A binder for this site on a Roseobacteraceae heme oxygenase faces a mixed surface: exposed hydrophobic side chains lie among acids and arginines, so it must cover the former while accommodating charges of both signs. All structures here were modelled, and every effect on binding is a prediction drawn from them.

Target sequence: MSMMEIAVKENLRFRHALRKAVQADHDATERVFARFDQEGTRHLSWFLAAQRAGLWALYESCGNRDRLLCGPALIDLIERLDFDLAIEDVRPRSLEPDCVLDCLAVDYLVLGSRLGTEAIRRKHFAEVPREQIPTYFLAGSDGRLWKKHCDALDGIAPGSSRARRIFEDTRKGFALFERAAAAQDSPG

Starting binder: SLSPEEQLLEILAIFREDLAKGDPDEVFEEYLKFLDKIKDGYPKDAVDYLVGKIKKLKKEEVARR

Folding the sequences together gives this model.
Amino acid sequence: MSMMEIAVKENLRFRHALRKAVQADHDATERVFARFDQEGTRHLSWFLAAQRAGLWALYESCGNRDRLLCGPALIDLIERLDFDLAIEDVRPRSLEPDCVLDCLAVDYLVLGSRLGTEAIRRKHFAEVPREQIPTYFLAGSDGRLWKKHCDALDGIAPGSSRARRIFEDTRKGFALFERAAAAQDSPG
Amino acid sequence: SLSPEEQLLEILAIFREDLAKGDPDEVFEEYLKFLDKIKDGYPKDAVDYLVGKIKKLKKEEVARR
């Protein structure tokens, strides 16, 4: 019996069942990026390259980009990362995705990551002059988009085929981020 | 046509060339004044990050000489 099927039996909303079901994937991705969070800004260029590769892979994997709630925000983040990396003279290694992802899975990963990014900004850049802060960390966050995303997830029946697809694709999305980060460690 | 960000990166490239050839203090002040004049036509965050890079490059060039 899948985690989603158990969630239906226990009357959990899909959004809450999804978050519980992917917690291990989220934690694994955080461990990959712990290098930057724990060791400060000396891994900044690696972090930016990994984020750029991961976000682009999510964008390229989305089967219906017109349906992305995060679409404009995702493009803005990628453009900021491209600029920041060019300033740093860093060329990220590209990751070519091999899957097609439901747009709500992509929205979950992109919009859901913004709190973590704000926490990183606050930890490492709070007392830093704006001139030393990569533009990626200064991207606006729209809480209305997160709420709109949560409302969309709350509309998904937990036992539906779409719920299963979103769950599977969210896990694939976390895996893409891990692979994107690993690609930045590879010799050319 | 170039995006605002691409235009800023071209300015950085020209700064590197001028910094290598000229007096670091004069080139630095020239480019700071130029960026200040045009900044309203560009994303604020991007101009700020570019200025930060220019400061680093100037500092490195002075130390190298």
């Amino acid at each position: 019996m899948s985690m989603m099927e158990i969630a239906v039996k226990e009357n959990l909303r899909f959004r809450h069942a999804l978050r519980k079901a992917v917690q291990a994937d989220h934690d694994a991705t955080e461990r990959v990026f712990a290098r930057f969070d724990q060791e400060g800004t000396r891994h900044l260029s690696w972090f930016l390259a990994a984020q750029r590769a991961g976000l682009w892979a999510l964008y390229e994997s989305c089967g219906n980009r017109d349906r992305l709630l995060c679409g404009p925000a995702l493009i803005d983040l990628i453009e900021r990362l491209d600029f920041d990396l060019a300033i740093e003279d860093v060329r990220p290694r590209s990751l070519e995705p091999d899957c097609v992802l439901d747009c709500l899975a992509v929205d979950y990963l992109v919009l859901g990551s913004r709190l973590g990014t704000e926490a990183i900004r606050r930890k490492h850049f709070a007392e830093v002059p704006r001139e030393q802060i990569p533009t990626y960390f200064l991207a606006g966050s729209d809480g209305r988009l997160w709420k709109k995303h949560c409302d969309a997830l709350d509309g998904i029946a937990p036992g539906s085929s779409r719920a299963r697809r979103i769950f599977e694709d969210t896990r694939k999305g976390f895996a893409l981020f891990e692979r994107a980060a690993a690609a930045q460690d590879s010799p050319g | 046509s170039l995006s605002p960000e691409e235009q800023l990166l071209e300015i950085l490239a020209i700064f590197r060339e001028d910094l290598a050839k000229g007096d670091p203090d004069e080139v630095f002040e020239e480019y700071l004044k130029f960026l200040d004049k045009i900044k309203d036509g560009y994303p604020k965050d991007a101009v700020d990050y570019l200025v930060g890079k220019i400061k680093k490059l100037k500092k490195e060039e002075v130390a190298r000489r």

The 65-residue binder met the target through helices 1 and 3; residues numbered above 65 belong to the target. Each trial altered the incumbent, the best design so far, and was judged against it.

Trial 1 made A46->S in helix 3, where alanine rested on target F83. Our calculations indicated that this was neutral toward complex formation. Serine kept the contact, probably because it is similarly small.

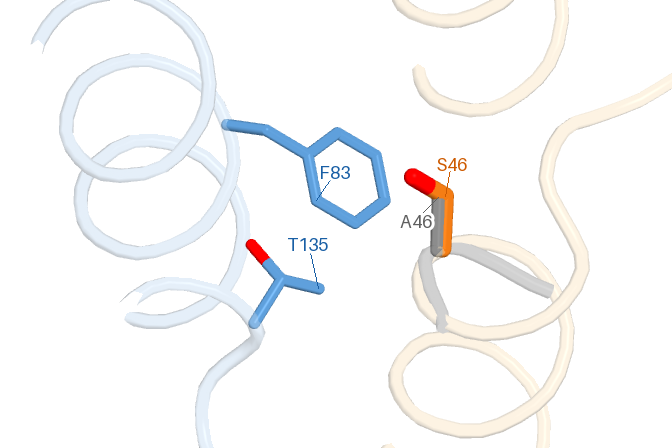
A46->S near target F83 and T135, with the old side chain gray, the new one orange and target residues blue. Only one of the repeated predictions is pictured each time, with dashes for its possible hydrogen bonds; a bond that most other predictions lack is treated as absent in the text.

Trial 2 combined E5->H, K53->E and K55->R. E5 had touched target F83, K53 lay against I87, and K55 formed a salt bridge with E131. Predicted affinity fell sharply, and no reliable binding arrangement emerged. An acid at 53 might be repelled by target E88 and D89, but the changes could not be separated.

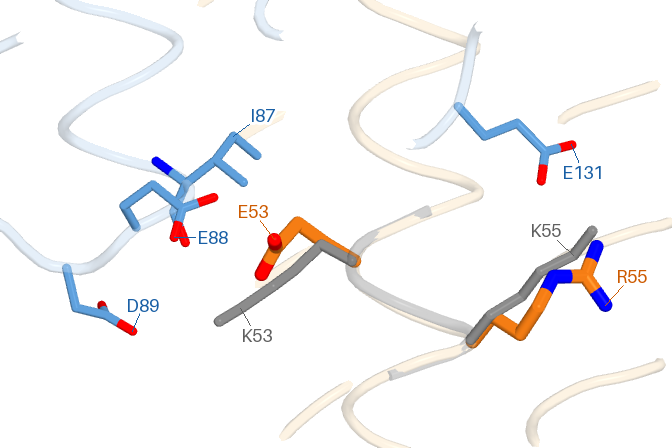
K53->E and K55->R overlaid on the earlier pose, with target I87, E88, D89 and E131.

Trial 3 made R16->K in helix 1, where arginine paired with target D89. This was judged likely neutral for binding. Lysine preserved the salt bridge, suggesting that either cation serves. New contacts elsewhere, L12 with target I87 and D48 with R130, brought no clear gain.

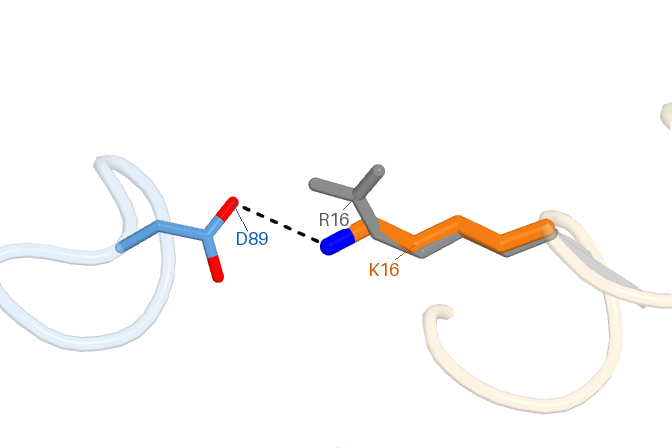
R16->K beside target D89.

Trial 4 made D45->R in helix 3. The aspartate had bridged target R80 and R130 while touching T135 and L138. The variant was predicted to be a much weaker binder, and its placement was uncertain. Reversing the charge presumably turned attraction to those arginines into repulsion.

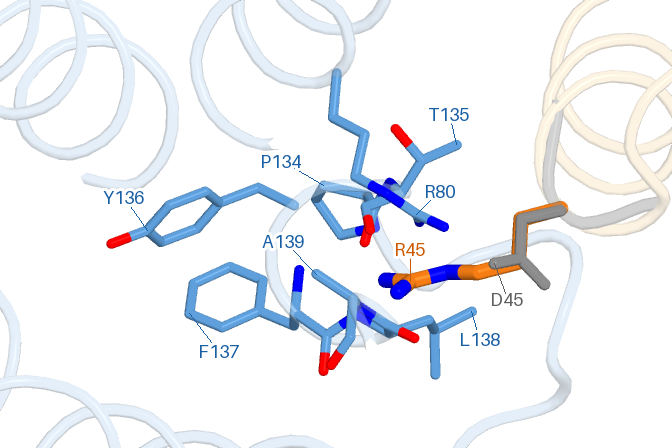
D45->R overlaid on the earlier pose, with target R80 and P134 through A139.

Trial 5 made A46->E, again replacing the methyl group against target F83. Introducing glutamate greatly decreased predicted affinity and left no dependable model of the complex. A carboxylate may be costly to strip of water beside an aromatic ring.

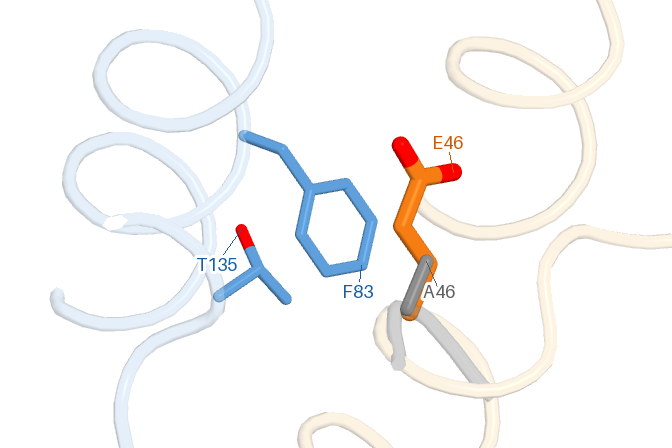
A46->E near target F83 and T135.

Trial 6 joined R16->S, L50->V and G52->R. R16 had paired with target D89; in helix 3, L50 grazed F83 and I87, and G52 grazed E131. The variant was expected to bind far less avidly and could not be placed with confidence. Serine cannot form the salt bridge, though either other change might have been responsible.

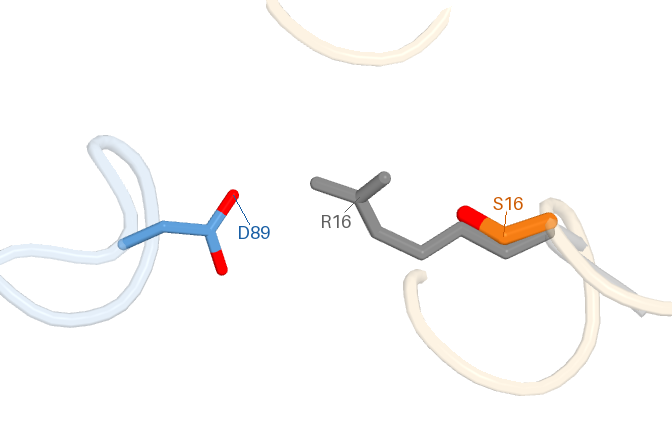
R16->S overlaid on the earlier pose, with target D89.

Trial 7 paired D48->H with L50->I in helix 3. D48 had leaned on target E131, and L50 lightly brushed F83 and I87. Our calculations indicated that the pair disfavored complex formation. H48 touched R130 and E131, I50 remained marginal, and K55 packed more against E131. These contacts did not explain the loss.

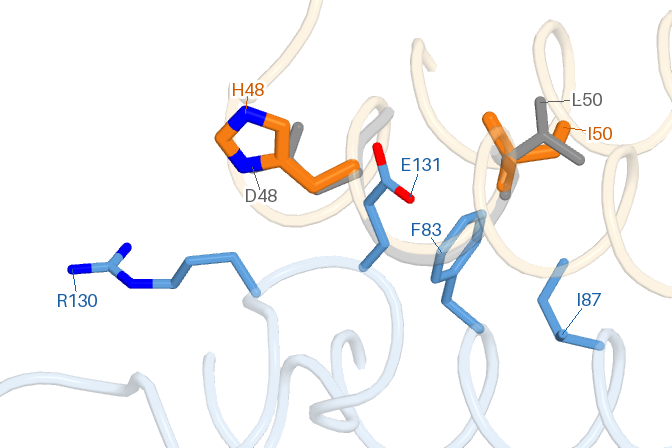
D48->H and L50->I with target F83, I87, R130 and E131.

Trial 8 combined L9->Q and K53->Y. L9, in helix 1, had nestled against target F83, A86 and I87, and K53 against I87. Computed affinity dropped steeply, with no convincing pose. A polar amide plausibly suits that greasy patch poorly, but tyrosine may also have contributed.

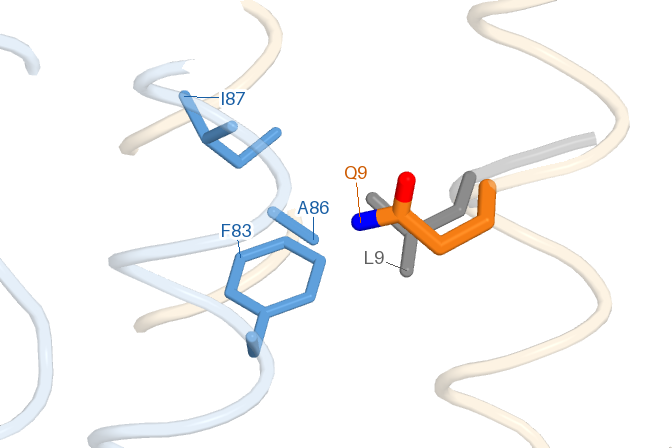
L9->Q overlaid on the earlier pose, with target F83, A86 and I87.

Trial 9 made E5->R, L9->F and D48->N. E5 and L9 had shared target F83, L9 also covered A86 and I87, and D48 touched E131. The set was judged likely very detrimental to binding, and the complex was poorly defined. Phenylalanine might crowd leucine's space, while the other changes removed acids from a binder facing target arginines.

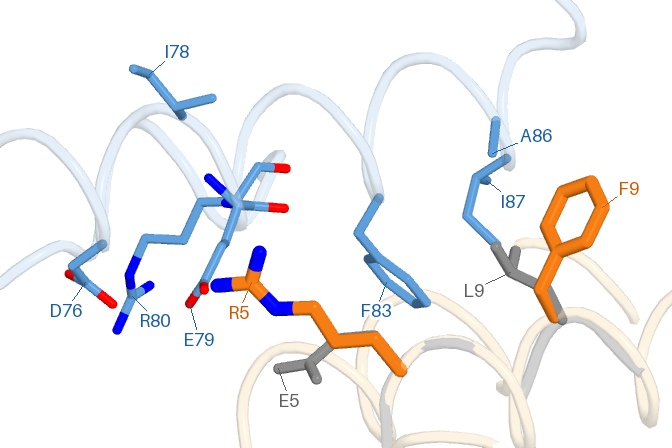
E5->R and L9->F overlaid on the earlier pose, with target D76, I78, E79, R80, F83, A86 and I87.

Trial 10 tested L50->I alone, at the fringe of target F83 and I87. The variant was a weaker binder in the predictions and lacked a trustworthy pose. Branching next to the backbone may disturb helix 3, which would also fit the losses with isoleucine in trial 7 and valine in trial 6.

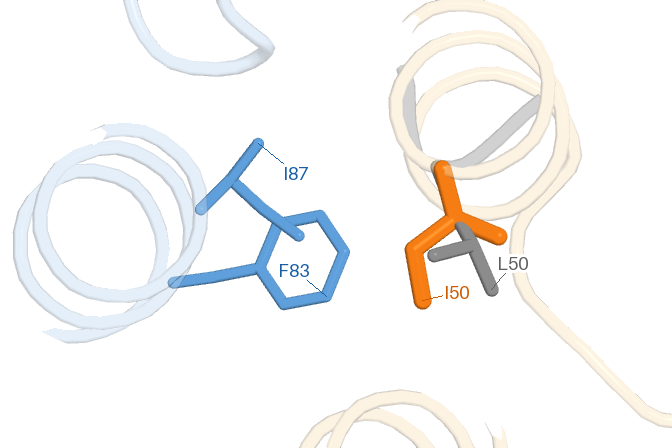
L50->I near target F83 and I87.

Trial 11 combined L8->F, L9->E and Y49->L. Both helix 1 leucines had touched target F83, with L9 extending to A86 and I87. Y49, in helix 3, lay among F83, D84, I87, Q132, I133 and P134 and hydrogen-bonded to E88. Introducing these changes severely decreased predicted affinity, leaving the docking unresolved. Losing tyrosine's ring and hydroxyl and putting a charge on the hydrophobic patch were both plausible causes.

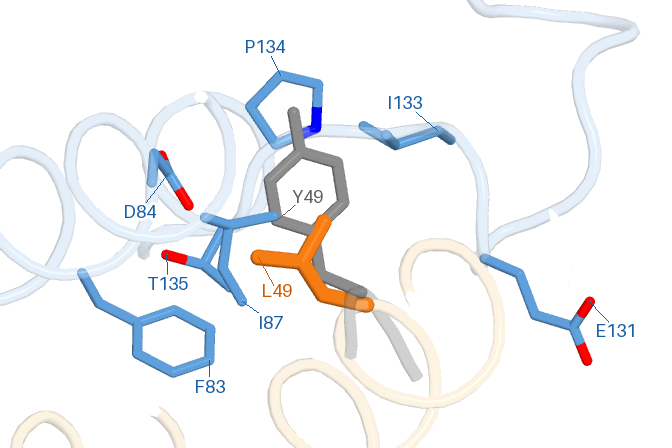
Y49->L overlaid on the earlier pose, with target F83, D84, I87, E131, I133, P134 and T135.

Trial 12 paired R16->K with K53->M, at residues contacting target D89 and I87, respectively. The variant was expected to bind much less avidly, and no pose was well supported. Because R16->K alone had been neutral, suspicion fell on methionine, which lacks lysine's charge near the target's acids.

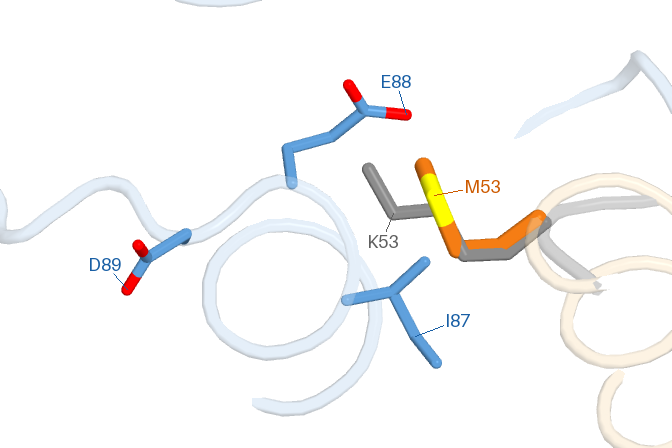
K53->M with target I87, E88 and D89.

Trial 13 made A46->Y at the small contact with target F83. Our calculations indicated that this favored complex formation, and it became the incumbent. Tyrosine reached R80 and T135 as well as F83, and the broader packing probably outweighed a new approach of binder E5 to the like-charged target E79. Glutamate's problem here thus seemed to be charge rather than size.

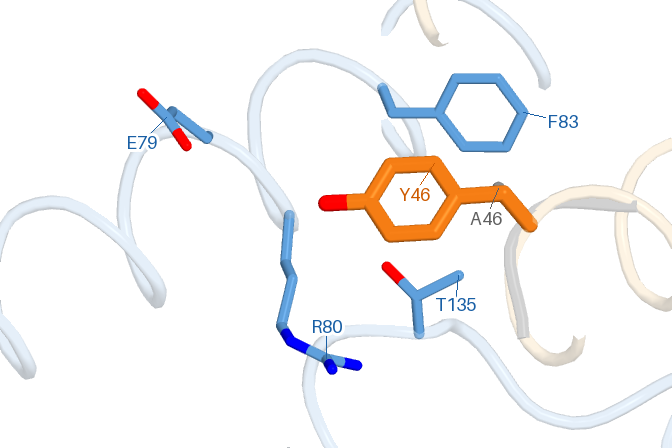
A46->Y with target E79, R80, F83 and T135.

Trial 14 added F28->E and K44->R. F28, in helix 2, had no persistent target contact; K44, in helix 3, sat near the like-charged target R130. Predicted affinity increased greatly, and both changes were carried forward. E28 stayed off the interface, while R44 packed against R130. Arginines can stack despite their charge, but neither change was tested alone, so the cause remained open.

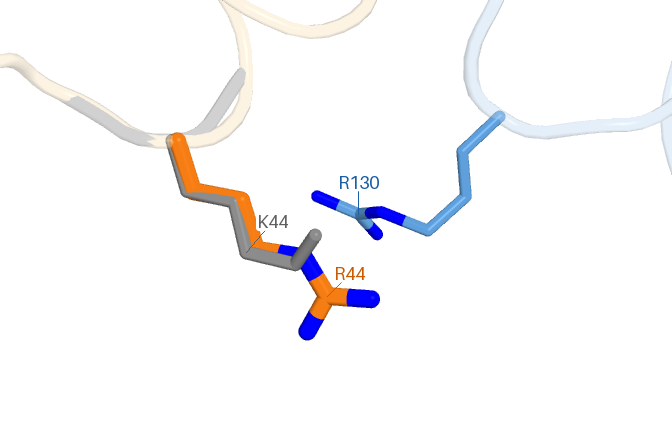
K44->R beside target R130.

Trial 15 made I14->K, R44->K and Y46->S. I14, in helix 1, had no lasting target contact, R44 lay against target R130, and Y46 covered R80, F83 and T135. The set was judged likely beneficial for binding and became the incumbent. K14 stayed off the interface, K44 remained near R130 without packing, S46 touched only F83, and K53 lost a hydrogen bond to the I87 backbone. The thinner contacts did not explain the gain; an effect on the binder's own fold was possible.

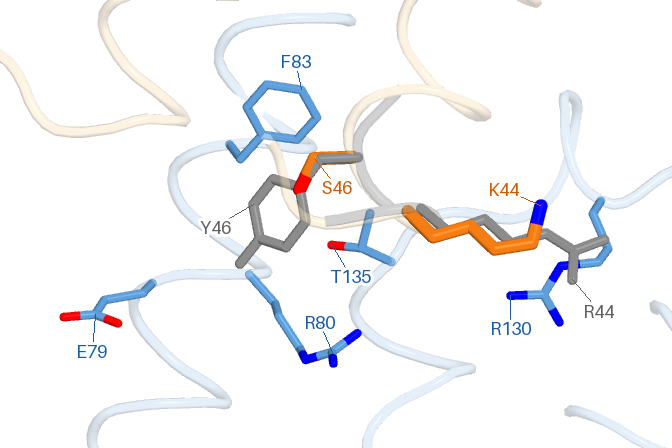
Y46->S and R44->K with target E79, R80, F83, R130 and T135.

Trial 16 combined G52->N and K53->M, where glycine skimmed target E131 and lysine rested on I87. The variant was predicted to be a far weaker binder. N52 touched Q132 and M53 touched I87 and E88, but D48 lost its salt bridge to R130, V51 left E131, and K44 moved from R130. Helix 3 may have shifted, through either change.

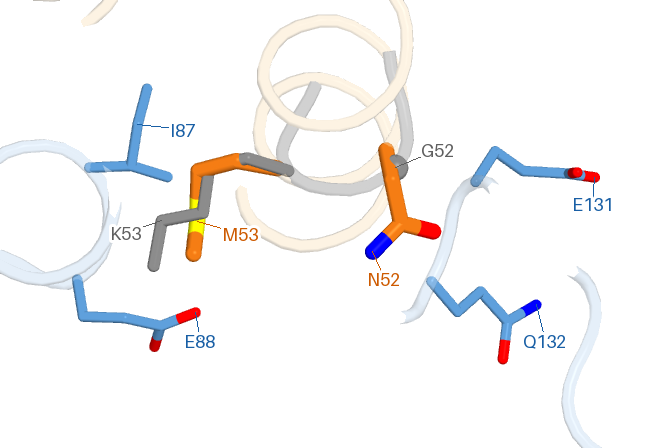
K53->M and G52->N with target I87, E88, E131 and Q132.

The best design was that of trial 15, carrying I14->K, F28->E and A46->S relative to the start. It had a confidently modelled interface and far better predicted binding, although only position 46 among these touched the target.

Final binder: SLSPEEQLLEILAKFREDLAKGDPDEVEEEYLKFLDKIKDGYPKDSVDYLVGKIKKLKKEEVARR

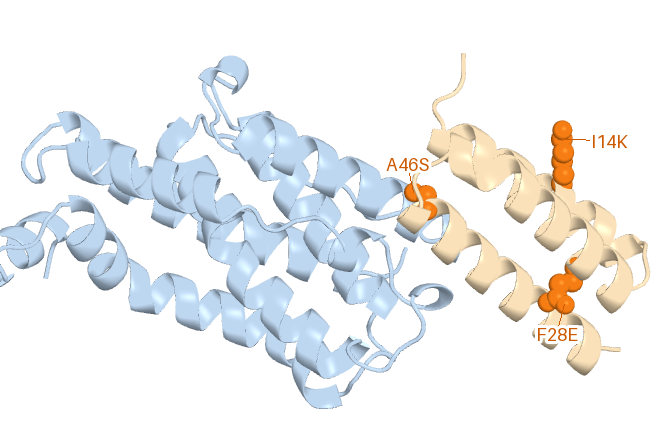
The final complex, with the target pale blue, the binder pale orange and side chains differing from the start as orange spheres.

For this target, the predictions favor covering the F83, A86 and I87 patch with binder leucines 8, 9, 12 and 50, alongside Y49, whose ring packs broadly and whose hydroxyl can reach target E88. They favor acids at binder 45, facing target R80 and R130, and at 48, facing R130, with K55 opposite E131 and K53 against I87. Position 46 accepts uncharged side chains, small or aromatic, and position 16 either arginine or lysine. Polar residues at 14 and 28 accompanied gains, though neither was isolated. The clearest things to avoid are arginine at 45, glutamate at 46 and isoleucine at 50. Replacing L9, Y49 or K53 also looks risky, but that evidence came only from combined changes.